The starting design was an antibody Fv set against the strands, neighbouring helices and a loop of its target, an HxlR family transcriptional regulator. All structures and binding changes described here were computed rather than measured.

Target sequence: MEAAISLIDGKWKAVILYHLQDGPVRFNELRRRSGTVTQRMLTNQLRELEADGLIEREIFVQVPPKVEYRLSDRGRTLTPIIEALKTWGDANMDLFARR

Starting design: VH: EVKLQESGGGLVQPGGSMKLSCVASGFEFSVFDMSWVRQSPEKGLEWVAEIRNKDYNYATHYAESVKGKFIISRDDSKSRLYLQMNSLRAEDTGIYYCVLPRSVRRPFQYWGQGTSVTVSS VL: DIQLTQSPAFMAASPGEKVTITCSVSSSISSSYLHWYQQKSETSPKPWIYGASNLESGVPVRFSGSGSGTSYSLTISSMEAEDAATYYCQQSYSSPPTFGGGTKLEIK

Structure prediction before any mutation:
């Protein structure tokens, strides 16, 4: 339990994994979808997720370079857990919306 | 157009040292990871080392067969990749390729022409 | 380390023949991380098939790839003279990345 939670802990990791469920996403689009995350914070979170083997980075030699992120095969196995978190959160919005 | 050009190979005696260089052009070198792959008739293709880009603090990784003998490095301002090879032995003989990976799903996407290294007395 | 064993090490085929070469992987991997390279004499390897079945740009449609787990193959539906080369499989599933020993394919 504790080890698995450490892989998605913090404000941004689960949100990032959620936005990658439907395929590869460019860095700037991922930043836009993730809300108020800073560029530095997003970069750090993506690096940690990649180091843990949950996401993969692909870079294209075009000008300017395109960088995309996607779930690894292992990271995709977290999809049911991320969806359960979203479903529970949607059903319990009253805990958050008044704050 | 991506271009990778290796140099620095040649004949060297066992126990000797040699430094390979790779000049890169046609892409923004500093945002890519880089690798060396070697090829010999006896062992075939063998990954040698990688060096990550600046965002990963230039972290390095080596094949067990070369760990402690070889040092990979890069100079982003010159778009150059290097391989310092020390304590060379006959089994290090081969063609050394500078390679540009794209992702784990499409590794070793671009290859140079290779530079030949012969370790022989 | 994950070992890749290619079979056969050498074969020849006549124009028009179907060719199948195989890559056996020492432990199960995801097909997303199994790749093939073509190498002709005096040249560097060229990416040929990625993720077991996806053709690189410019690869003729007579080539195909398939497989899962520990068993993968590259198939040429109808051999052409220009297909004579050495073919290597490679895995990027686990560090270190490793290559098969190669299959040298000649034209009869």
């Amino acid at each position: 339990m504790e080890a698995a939670i450490s892989l998605i802990d913090g404000k941004w990791k689960a949100v990032i994994l959620y936005h990658l469920q439907d395929g590869p996403v460019r860095f700037n689009e991922l930043r836009r979808r993730s809300g108020t995350v800073t560029q530095r914070m997003l970069t750090n979170q993506l690096r940690e997720l990649e180091a843990d083997g949950l996401i993969e980075r692909e870079i294209f030699v075009q000008v300017p370079p395109k960088v995309e992120y996607r779930l690894s095969d292992r990271g995709r196995t977290l999809t049911p857990i991320i969806e359960a978190l979203k479903t529970w959160g949607d059903a319990n919005m009253d805990l958050f919306a008044r704050r | 157009e991506v271009k990778l050009q290796e140099s620095g190979g040649g004949l060297v005696q066992p126990g000797g040292s040699m430094k390979l260089s790779c000049v890169a052009s046609g892409f923004e070198f500093s945002v890519f990871d880089m690798s060396w792959v070697r090829q010999s008739p006896e062992k075939g293709l063998e990954w040698v080392a990688e060096i990550r880009n600046k965002d990963y603090n230039y972290a390095t990784h080596y094949a067990e067969s070369v760990k402690g003998k070889f040092i990979i490095s890069r100079d982003d301002s010159k778009s150059r990749l290097y391989l310092q090879m020390n304590s060379l032995r006959a089994e290090d003989t081969g063609i050394y390729y500078c390679v540009l990976p794209r992702s784990v799903r499409r590794p070793f996407q671009y290859w140079g022409q290779g530079t030949s290294v012969t370790v022989s007395s | 380390d994950i070992q890749l064993t290619q079979s056969p090490a050498f074969m020849a085929a006549s124009p028009g023949e179907k060719v199948t070469i195989t890559c056996s992987v020492s432990s199960s991997i995801s097909s997303s991380y199994l790749h093939w390279y073509q190498q002709k004499s005096e040249t560097s390897p060229k990416p040929w098939i990625y993720g077991a079945s996806n053709l690189e740009s410019g690869v003729p449609v007579r080539f195909s790839g398939s497989g899962s787990g520990t068993s993968y193959s590259l198939t040429i539906s109808s051999m052409e003279a220009e297909d004579a080369a050495t073919y290597y499989c490679q895995q990027s599933y686990s560090s270190p990345p490793t290559f098969g020993g190669g299959t040298k394919l000649e034209i009869k």

Numbering runs sequentially along each chain, not by an antibody scheme. Binder residues are marked VH or VL, and unmarked residues belong to the target.

VH Val2, VH Phe27, VH Glu28, VH Val31, VH Phe32 and VH Tyr110 covered a nonpolar patch formed by Ile59, Val61 and Pro65. CDR-H2 faced the helix bearing Arg47 and Glu50. CDR-H3 followed the strand from Glu56 to Ile59, and VH Arg105 joined CDR-L1 at the acidic pair Glu56 and Asp73. This design was the first reference, the best so far, on which replacements were made and against which they were judged.

## Design 1

With VH Phe27→Leu and VH Arg105→Glu, predicted affinity was lowered relative to the reference. The phenylalanine had rested on Val61, and the arginine had formed salt bridges with Glu56 and Asp73. No reliable pose emerged, but a carboxylate would probably be repelled by those acids.

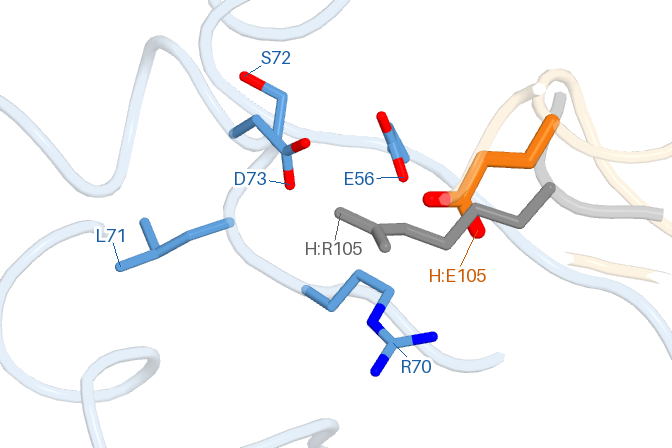
VH Arg105→Glu overlaid on the reference pose near Glu56, Arg70 and Asp73, with the old side chain gray, the new one orange and target residues blue. Throughout, dashed lines are the polar contacts of just the one model drawn; the discussion ignores those that don't recur across predictions.

## Design 2

For modelled binding, VH Ser103→Asp with VH Val104→Thr was harmful. The original residues had lain against Glu58 and Glu56, respectively. The variant could not be placed with confidence, so repulsion between the new aspartate and Glu58 remained an inference.

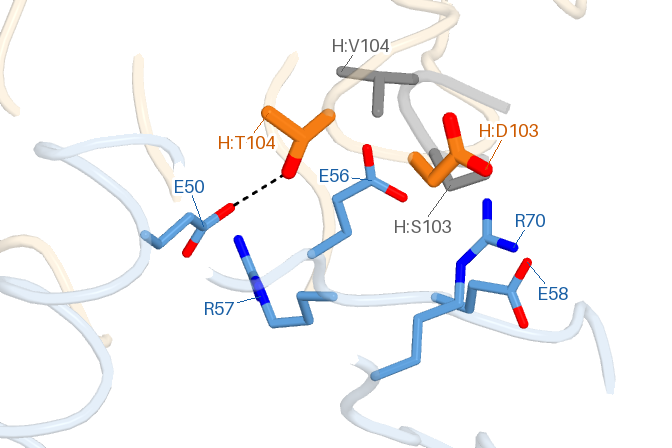
VH Ser103→Asp and VH Val104→Thr beside Glu56, Arg57 and Glu58.

## Design 3

The variant combining VH Phe32→Gln, VH Tyr56→Lys and VH Tyr110→Met was expected to bind less tightly than the reference. The replaced rings had between them contacted Ile59, Val61, Arg47 and Glu50. Losing so much aromatic surface at once may have been costly, although the new arrangement was uncertain.

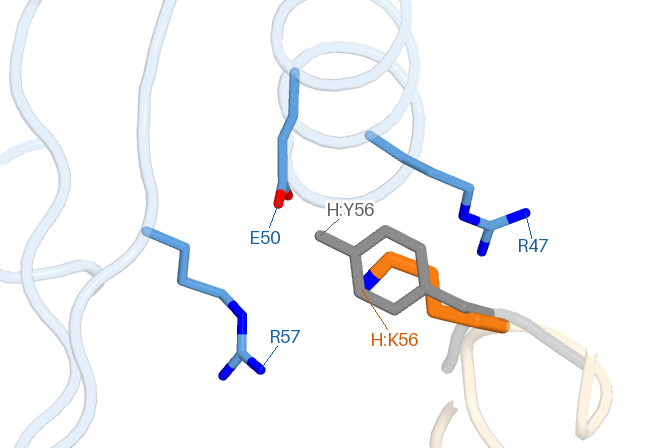
VH Tyr56→Lys on the reference pose, with Arg47, Glu50 and Arg57.

## Design 4

The binder bearing VH Phe27→Leu and VH Ser103→Lys was predicted to engage the target less tightly. These positions had touched Val61 and Glu58. Lysine might have complemented the glutamate, but no dependable structure showed such a pairing, and the contacts left the loss unexplained.

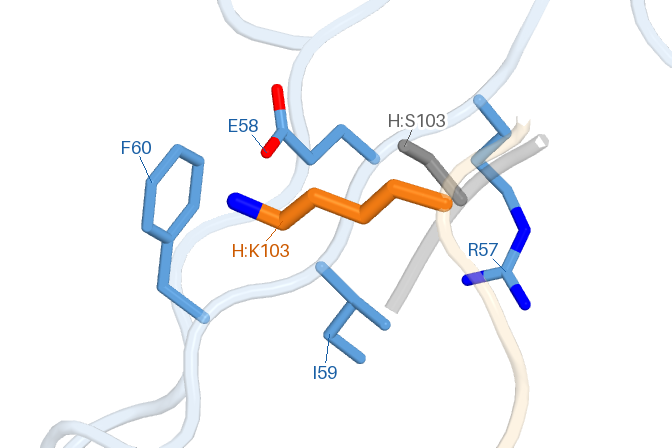
VH Ser103→Lys on the reference pose, beside Glu58 and Phe60.

## Design 5

Once VH Phe27→Trp and VH Leu100→Arg were applied, computed binding went down. The phenylalanine had packed against Val61, which the leucine only grazed. A charge may have suited this nonpolar setting poorly, but the pose was unresolved and the replacements were not tested separately.

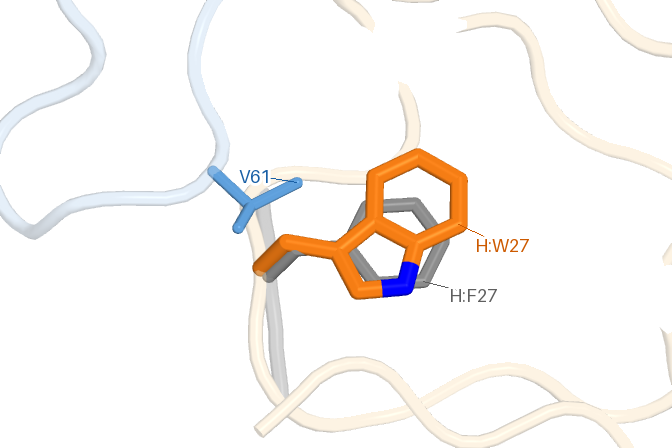
VH Phe27→Trp on the reference pose, next to Val61.

## Design 6

When VH Phe32→Met and VH Arg105→Ser were introduced, predicted affinity fell. The ring had covered Ile59 and Val61, while the arginine had bridged Glu56 and Asp73. The new contacts could not be established, but a short, neutral serine could not supply those salt bridges.

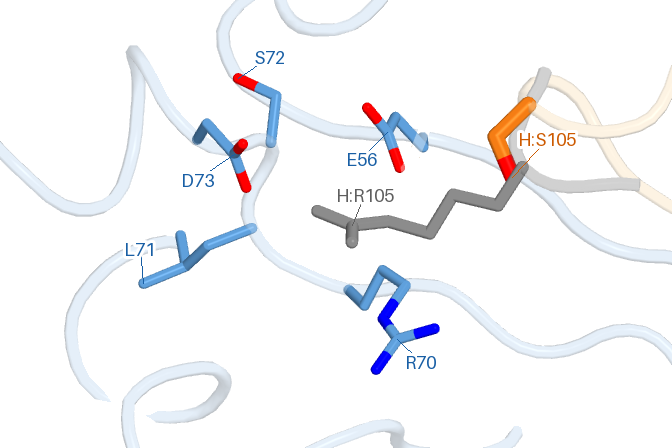
VH Arg105→Ser on the reference pose, with Glu56, Arg70 and Asp73.

## Design 7

This design combined VH Phe32→Ile, VH Asn57→Ser and VL Ser30→Lys, and its modelled affinity was lowered. The replacements affected, respectively, packing on Ile59 and Val61, a marginal contact with Arg47 and a hydrogen bond to Asp73. Without a trustworthy pose, the cause remained open.

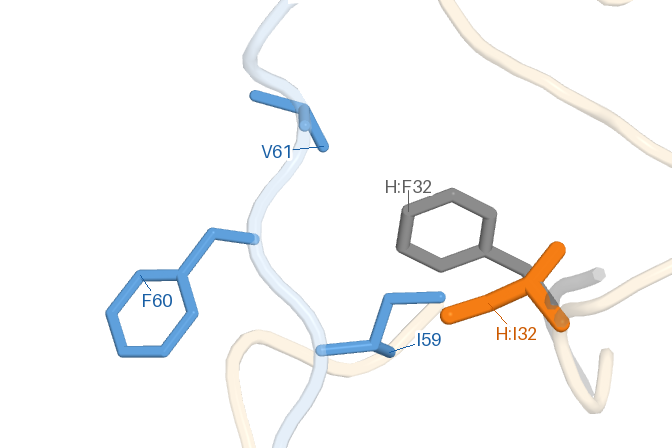
VH Phe32→Ile on the reference pose, near Ile59, Phe60 and Val61.

## Design 8

For predicted binding, VH Glu28→Gln with VH Arg52→Lys was beneficial. Glutamine preserved the contact with Pro65. The lysine looked locally unfavourable, since in this model it lacked the arginine's salt bridge to Glu50 and lay near the positive Arg57. However, Arg57 gained a salt bridge from VH Asp33 and a hydrogen bond from VH Tyr56, which suggested an indirect benefit. Both replacements passed into the new reference.

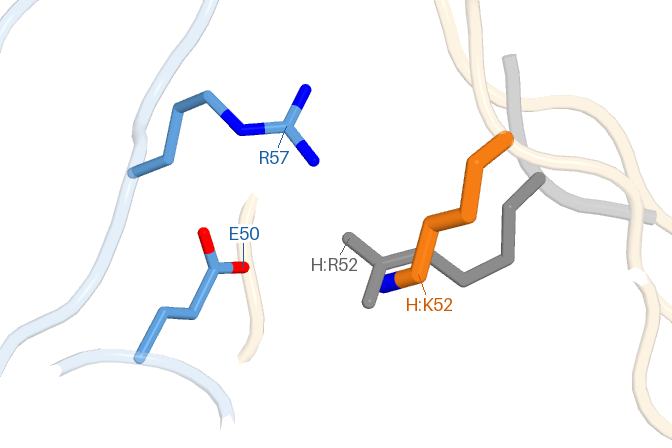
VH Arg52→Lys with Glu50 and Arg57.

## Design 9

The variant with VH Asn57→Asp and VH Arg102→Leu was expected to bind more tightly than the reference. Aspartate turned a glancing contact with Arg47 into a salt bridge. Leucine gave up the arginine's salt bridge to Glu58 but kept the backbone hydrogen bond with Ile59 and packed against Val61. Together, the new charge pair and nonpolar contact apparently outweighed the losses, which included the bond from VH Tyr56 to Arg57. This design became the reference.

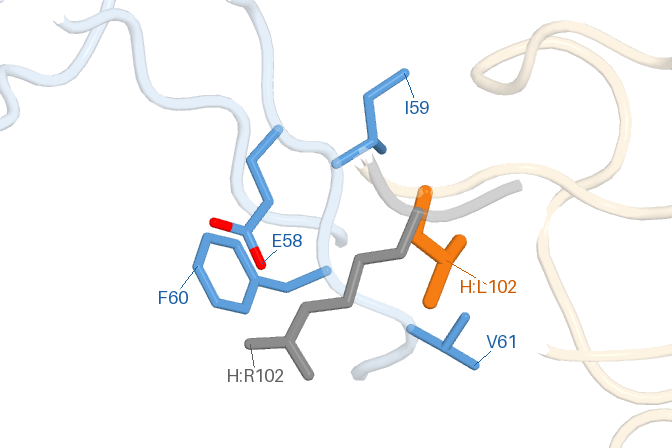
VH Arg102→Leu alongside Glu58, Ile59, Phe60 and Val61.

## Design 10

The binder bearing VH Val31→Gly and VH Leu100→Phe engaged the target, by prediction, about as tightly as the reference. Glycine lost the packing on Pro65, which VH Phe32 took up. The new phenylalanine and VH Tyr110 settled on Val61 as VH Val2 left it. Packing seemed merely redistributed, and the reference was retained.

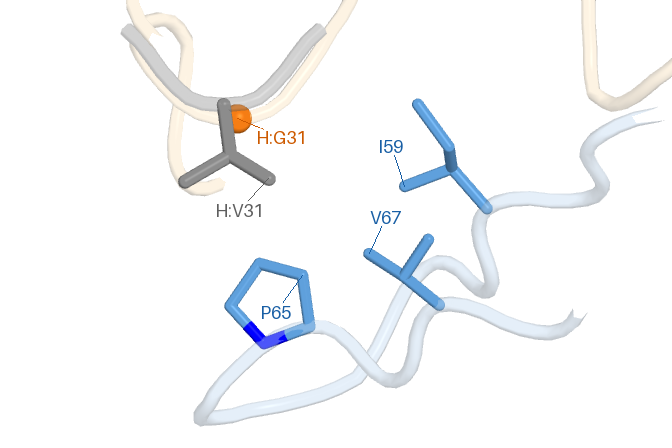
VH Val31→Gly near Ile59, Pro65 and Val67.

## Design 11

With VH Phe32→Trp, VH Tyr110→Asp and VL Tyr93→Phe applied, computed binding went down sharply. In the reference, VH Phe32 covered Ile59, Phe60 and Val61, VH Tyr110 brushed Val61, and VL Tyr93 hydrogen-bonded to Arg74. No convincing pose was found. Crowding, a charge beside the nonpolar patch and the missing VL hydroxyl were all plausible causes.

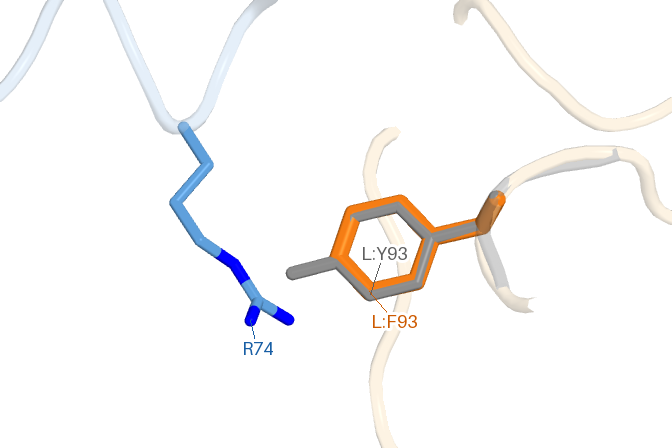
VL Tyr93→Phe on the reference pose, beside Arg74.

## Design 12

When VH Phe32→Tyr and VL Ser32→Arg were put into the binder, predicted affinity fell. Tyrosine stayed on Ile59 and Val61 but lost Phe60, while arginine replaced the serine's hydrogen bond to Asp73 with a salt bridge. These contacts did not readily explain the decline, and an added charge pair evidently guaranteed no gain.

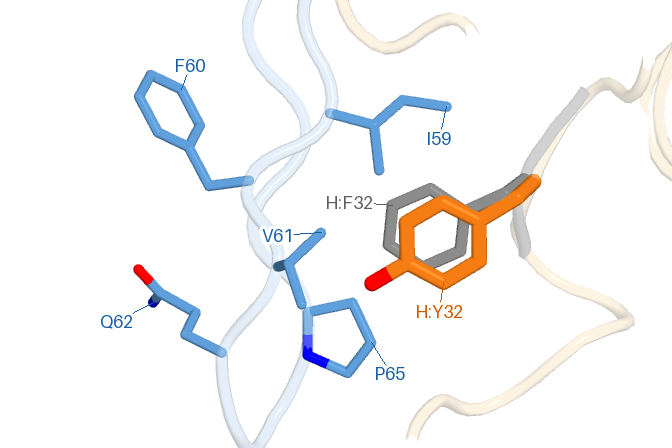
VH Phe32→Tyr with Ile59, Phe60, Val61 and Pro65.

## Design 13

With VH Phe27→Tyr, VH Val31→Leu and VL Tyr93→Ser, modelled affinity was greatly lowered. The new tyrosine met Val61 more fully, and leucine maintained the contact with Pro65. Serine, however, lost the hydrogen bond to Arg74, and a salt bridge between VH Lys52 and Glu50, present in this reference, disappeared. The polar losses offered the likelier explanation.

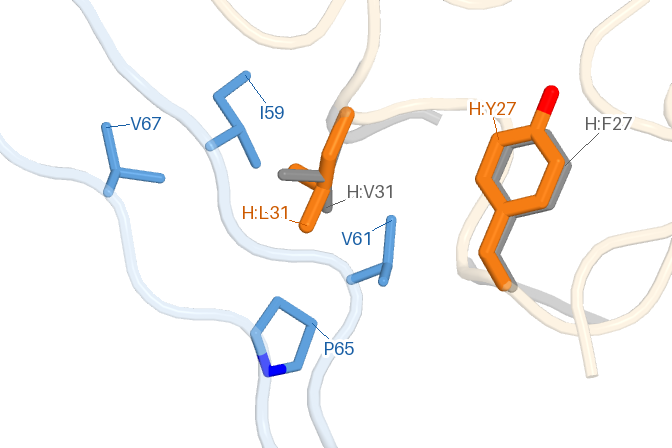
VH Val31→Leu and VH Phe27→Tyr near Ile59, Val61 and Pro65.

## Design 14

For predicted binding, VH Arg105→Lys with VL Ser30→Asp was very harmful. Lysine still paired with Glu56 and Asp73, but no longer lay against Arg70 and approached the positive Arg76. Aspartate put a negative charge beside Asp73, where serine had made a hydrogen bond, and VH Lys52 lost its bridge to Glu50. Repulsion at Asp73 probably contributed.

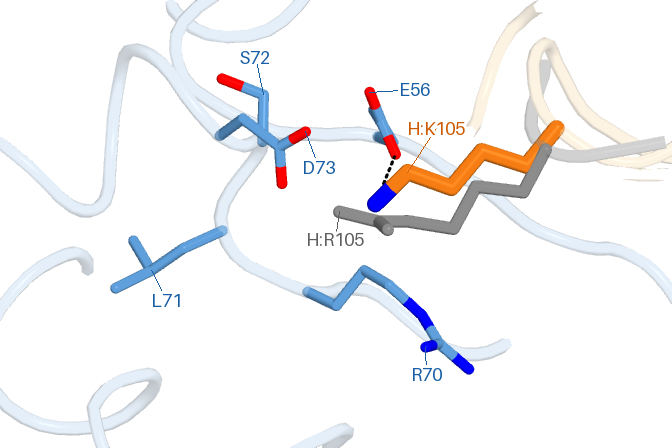
VH Arg105→Lys with Glu56, Arg70 and Asp73.

## Design 15

The variant with VH Tyr56→Glu and VL Tyr33→Trp was expected to bind far less tightly. The VH tyrosine had rested on Thr43, Arg47 and Arg57 and hydrogen-bonded to Glu50 and Tyr69. The VL tyrosine had bonded to Glu56 and the Asp73 backbone. Although the variant's placement was uncertain, glutamate may have repelled Glu50, and tryptophan lacked the hydroxyl that probably made the VL bonds.

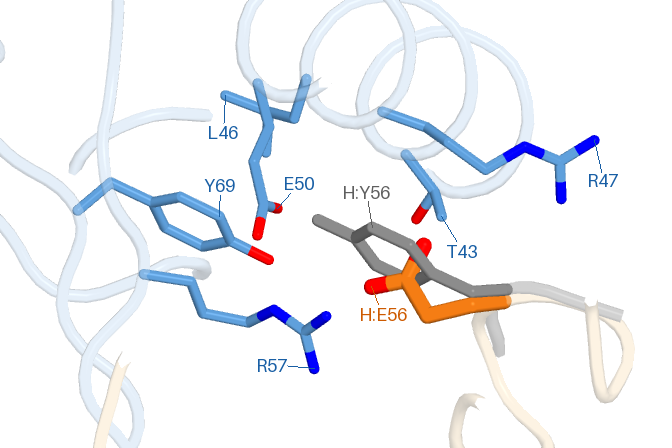
VH Tyr56→Glu on the reference pose, among Thr43, Arg47, Glu50, Arg57 and Tyr69.

## Design 16

The binder bearing VH Phe27→Trp, VH Phe32→Thr and VH Tyr56→Phe was predicted to engage the target more tightly. Tryptophan packed against Val61, which its predecessor only skimmed in the reference, while VH Val2 withdrew. Threonine largely relinquished the nonpolar patch, but VH Leu102 gained contact with Ile59. The new phenylalanine lay against Arg47, Glu50 and Arg57 without hydrogen bonds, suggesting that the ring mattered more than the hydroxyl. No replacement could be credited alone, and all three entered the reference.

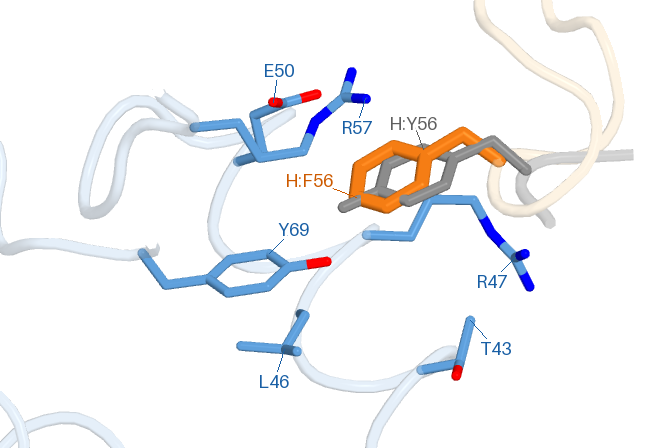
VH Tyr56→Phe among Arg47, Glu50, Arg57 and Tyr69.

## Design 17

Once VH Trp27→Ile, VH Arg105→Lys and VL Tyr33→Phe were applied, computed binding went down steeply. The tryptophan had covered Val61, and the other two residues had both held Glu56 and Asp73. The complex could not be modelled reliably, but phenylalanine could not reproduce the tyrosine's hydrogen bonds, and the smaller VH side chains may have reduced packing.

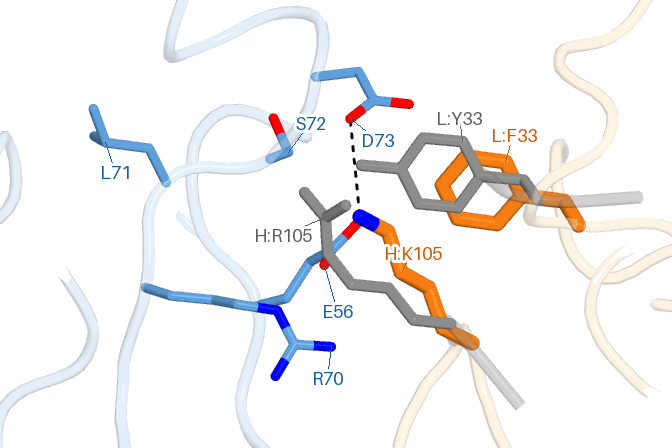
VH Arg105→Lys and VL Tyr33→Phe with Glu56, Arg70 and Asp73.

## Design 18

When VH Val31→Leu and VL Tyr33→Trp were introduced, predicted affinity fell markedly. The valine had touched Pro65, and the tyrosine had linked Glu56 to the Asp73 backbone. Disruption of that link was a reasonable inference, although no secure pose confirmed it and the leucine had also appeared in the much poorer design 13.

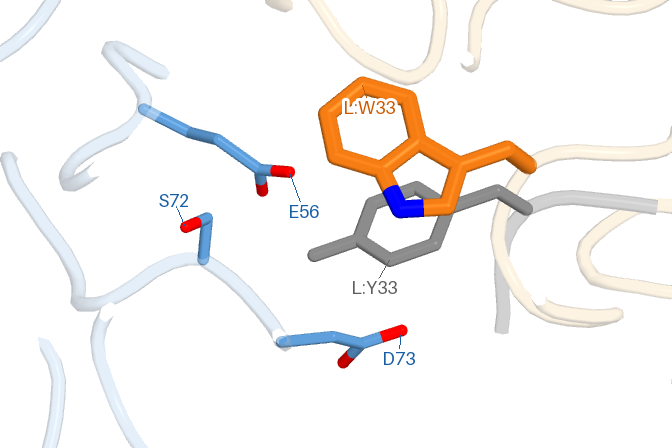
VL Tyr33→Trp beside Glu56, Ser72 and Asp73.

## What the predictions favoured

Design 16 was the best overall, with predicted binding far better than at the start. It carried VH Glu28→Gln and VH Arg52→Lys from design 8, VH Asn57→Asp and VH Arg102→Leu from design 9, and its own VH Phe27→Trp, VH Phe32→Thr and VH Tyr56→Phe. Its interface was modelled with confidence.

Final design: VH: EVKLQESGGGLVQPGGSMKLSCVASGWQFSVTDMSWVRQSPEKGLEWVAEIKNKDFDYATHYAESVKGKFIISRDDSKSRLYLQMNSLRAEDTGIYYCVLPLSVRRPFQYWGQGTSVTVSS VL: DIQLTQSPAFMAASPGEKVTITCSVSSSISSSYLHWYQQKSETSPKPWIYGASNLESGVPVRFSGSGSGTSYSLTISSMEAEDAATYYCQQSYSSPPTFGGGTKLEIK

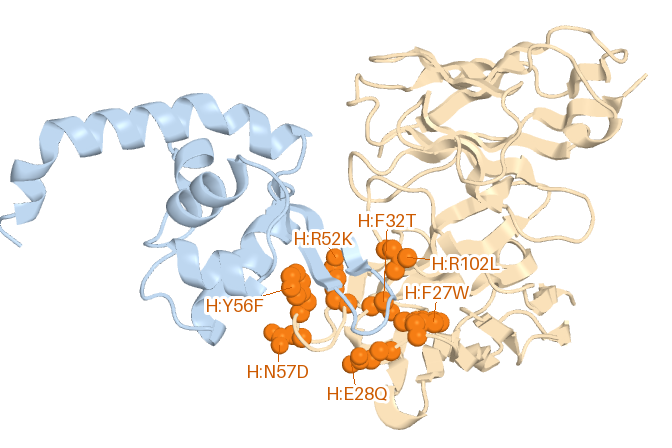
The whole final complex, with the target pale blue, the binder pale orange and side chains that differ from the start as orange spheres.

Because replacements always came in groups, preferences at single positions were inferred. Over Ile59, Val61 and Pro65, the predictions favoured nonpolar cover from VH Trp27, VH Val31 and VH Leu102, the last also pairing with the Ile59 backbone. In that context, VH position 32 needed no ring. Around Arg47, Glu50 and Arg57, they favoured an aromatic ring at VH position 56 surrounded by complementary charges from VH Asp33, VH Lys52 and VH Asp57.

At Glu56, Asp73 and Arg74, the preferred arrangement was VH Arg105 supported by the hydroxyl-bearing VL Ser30, VL Ser32, VL Tyr33 and VL Tyr93, and every design that altered one of these fared worse. The predictions argued against removing those hydroxyls, placing a charge at VH position 100, 103 or 110, and setting acidic side chains against Glu50, Glu56, Glu58 or Asp73.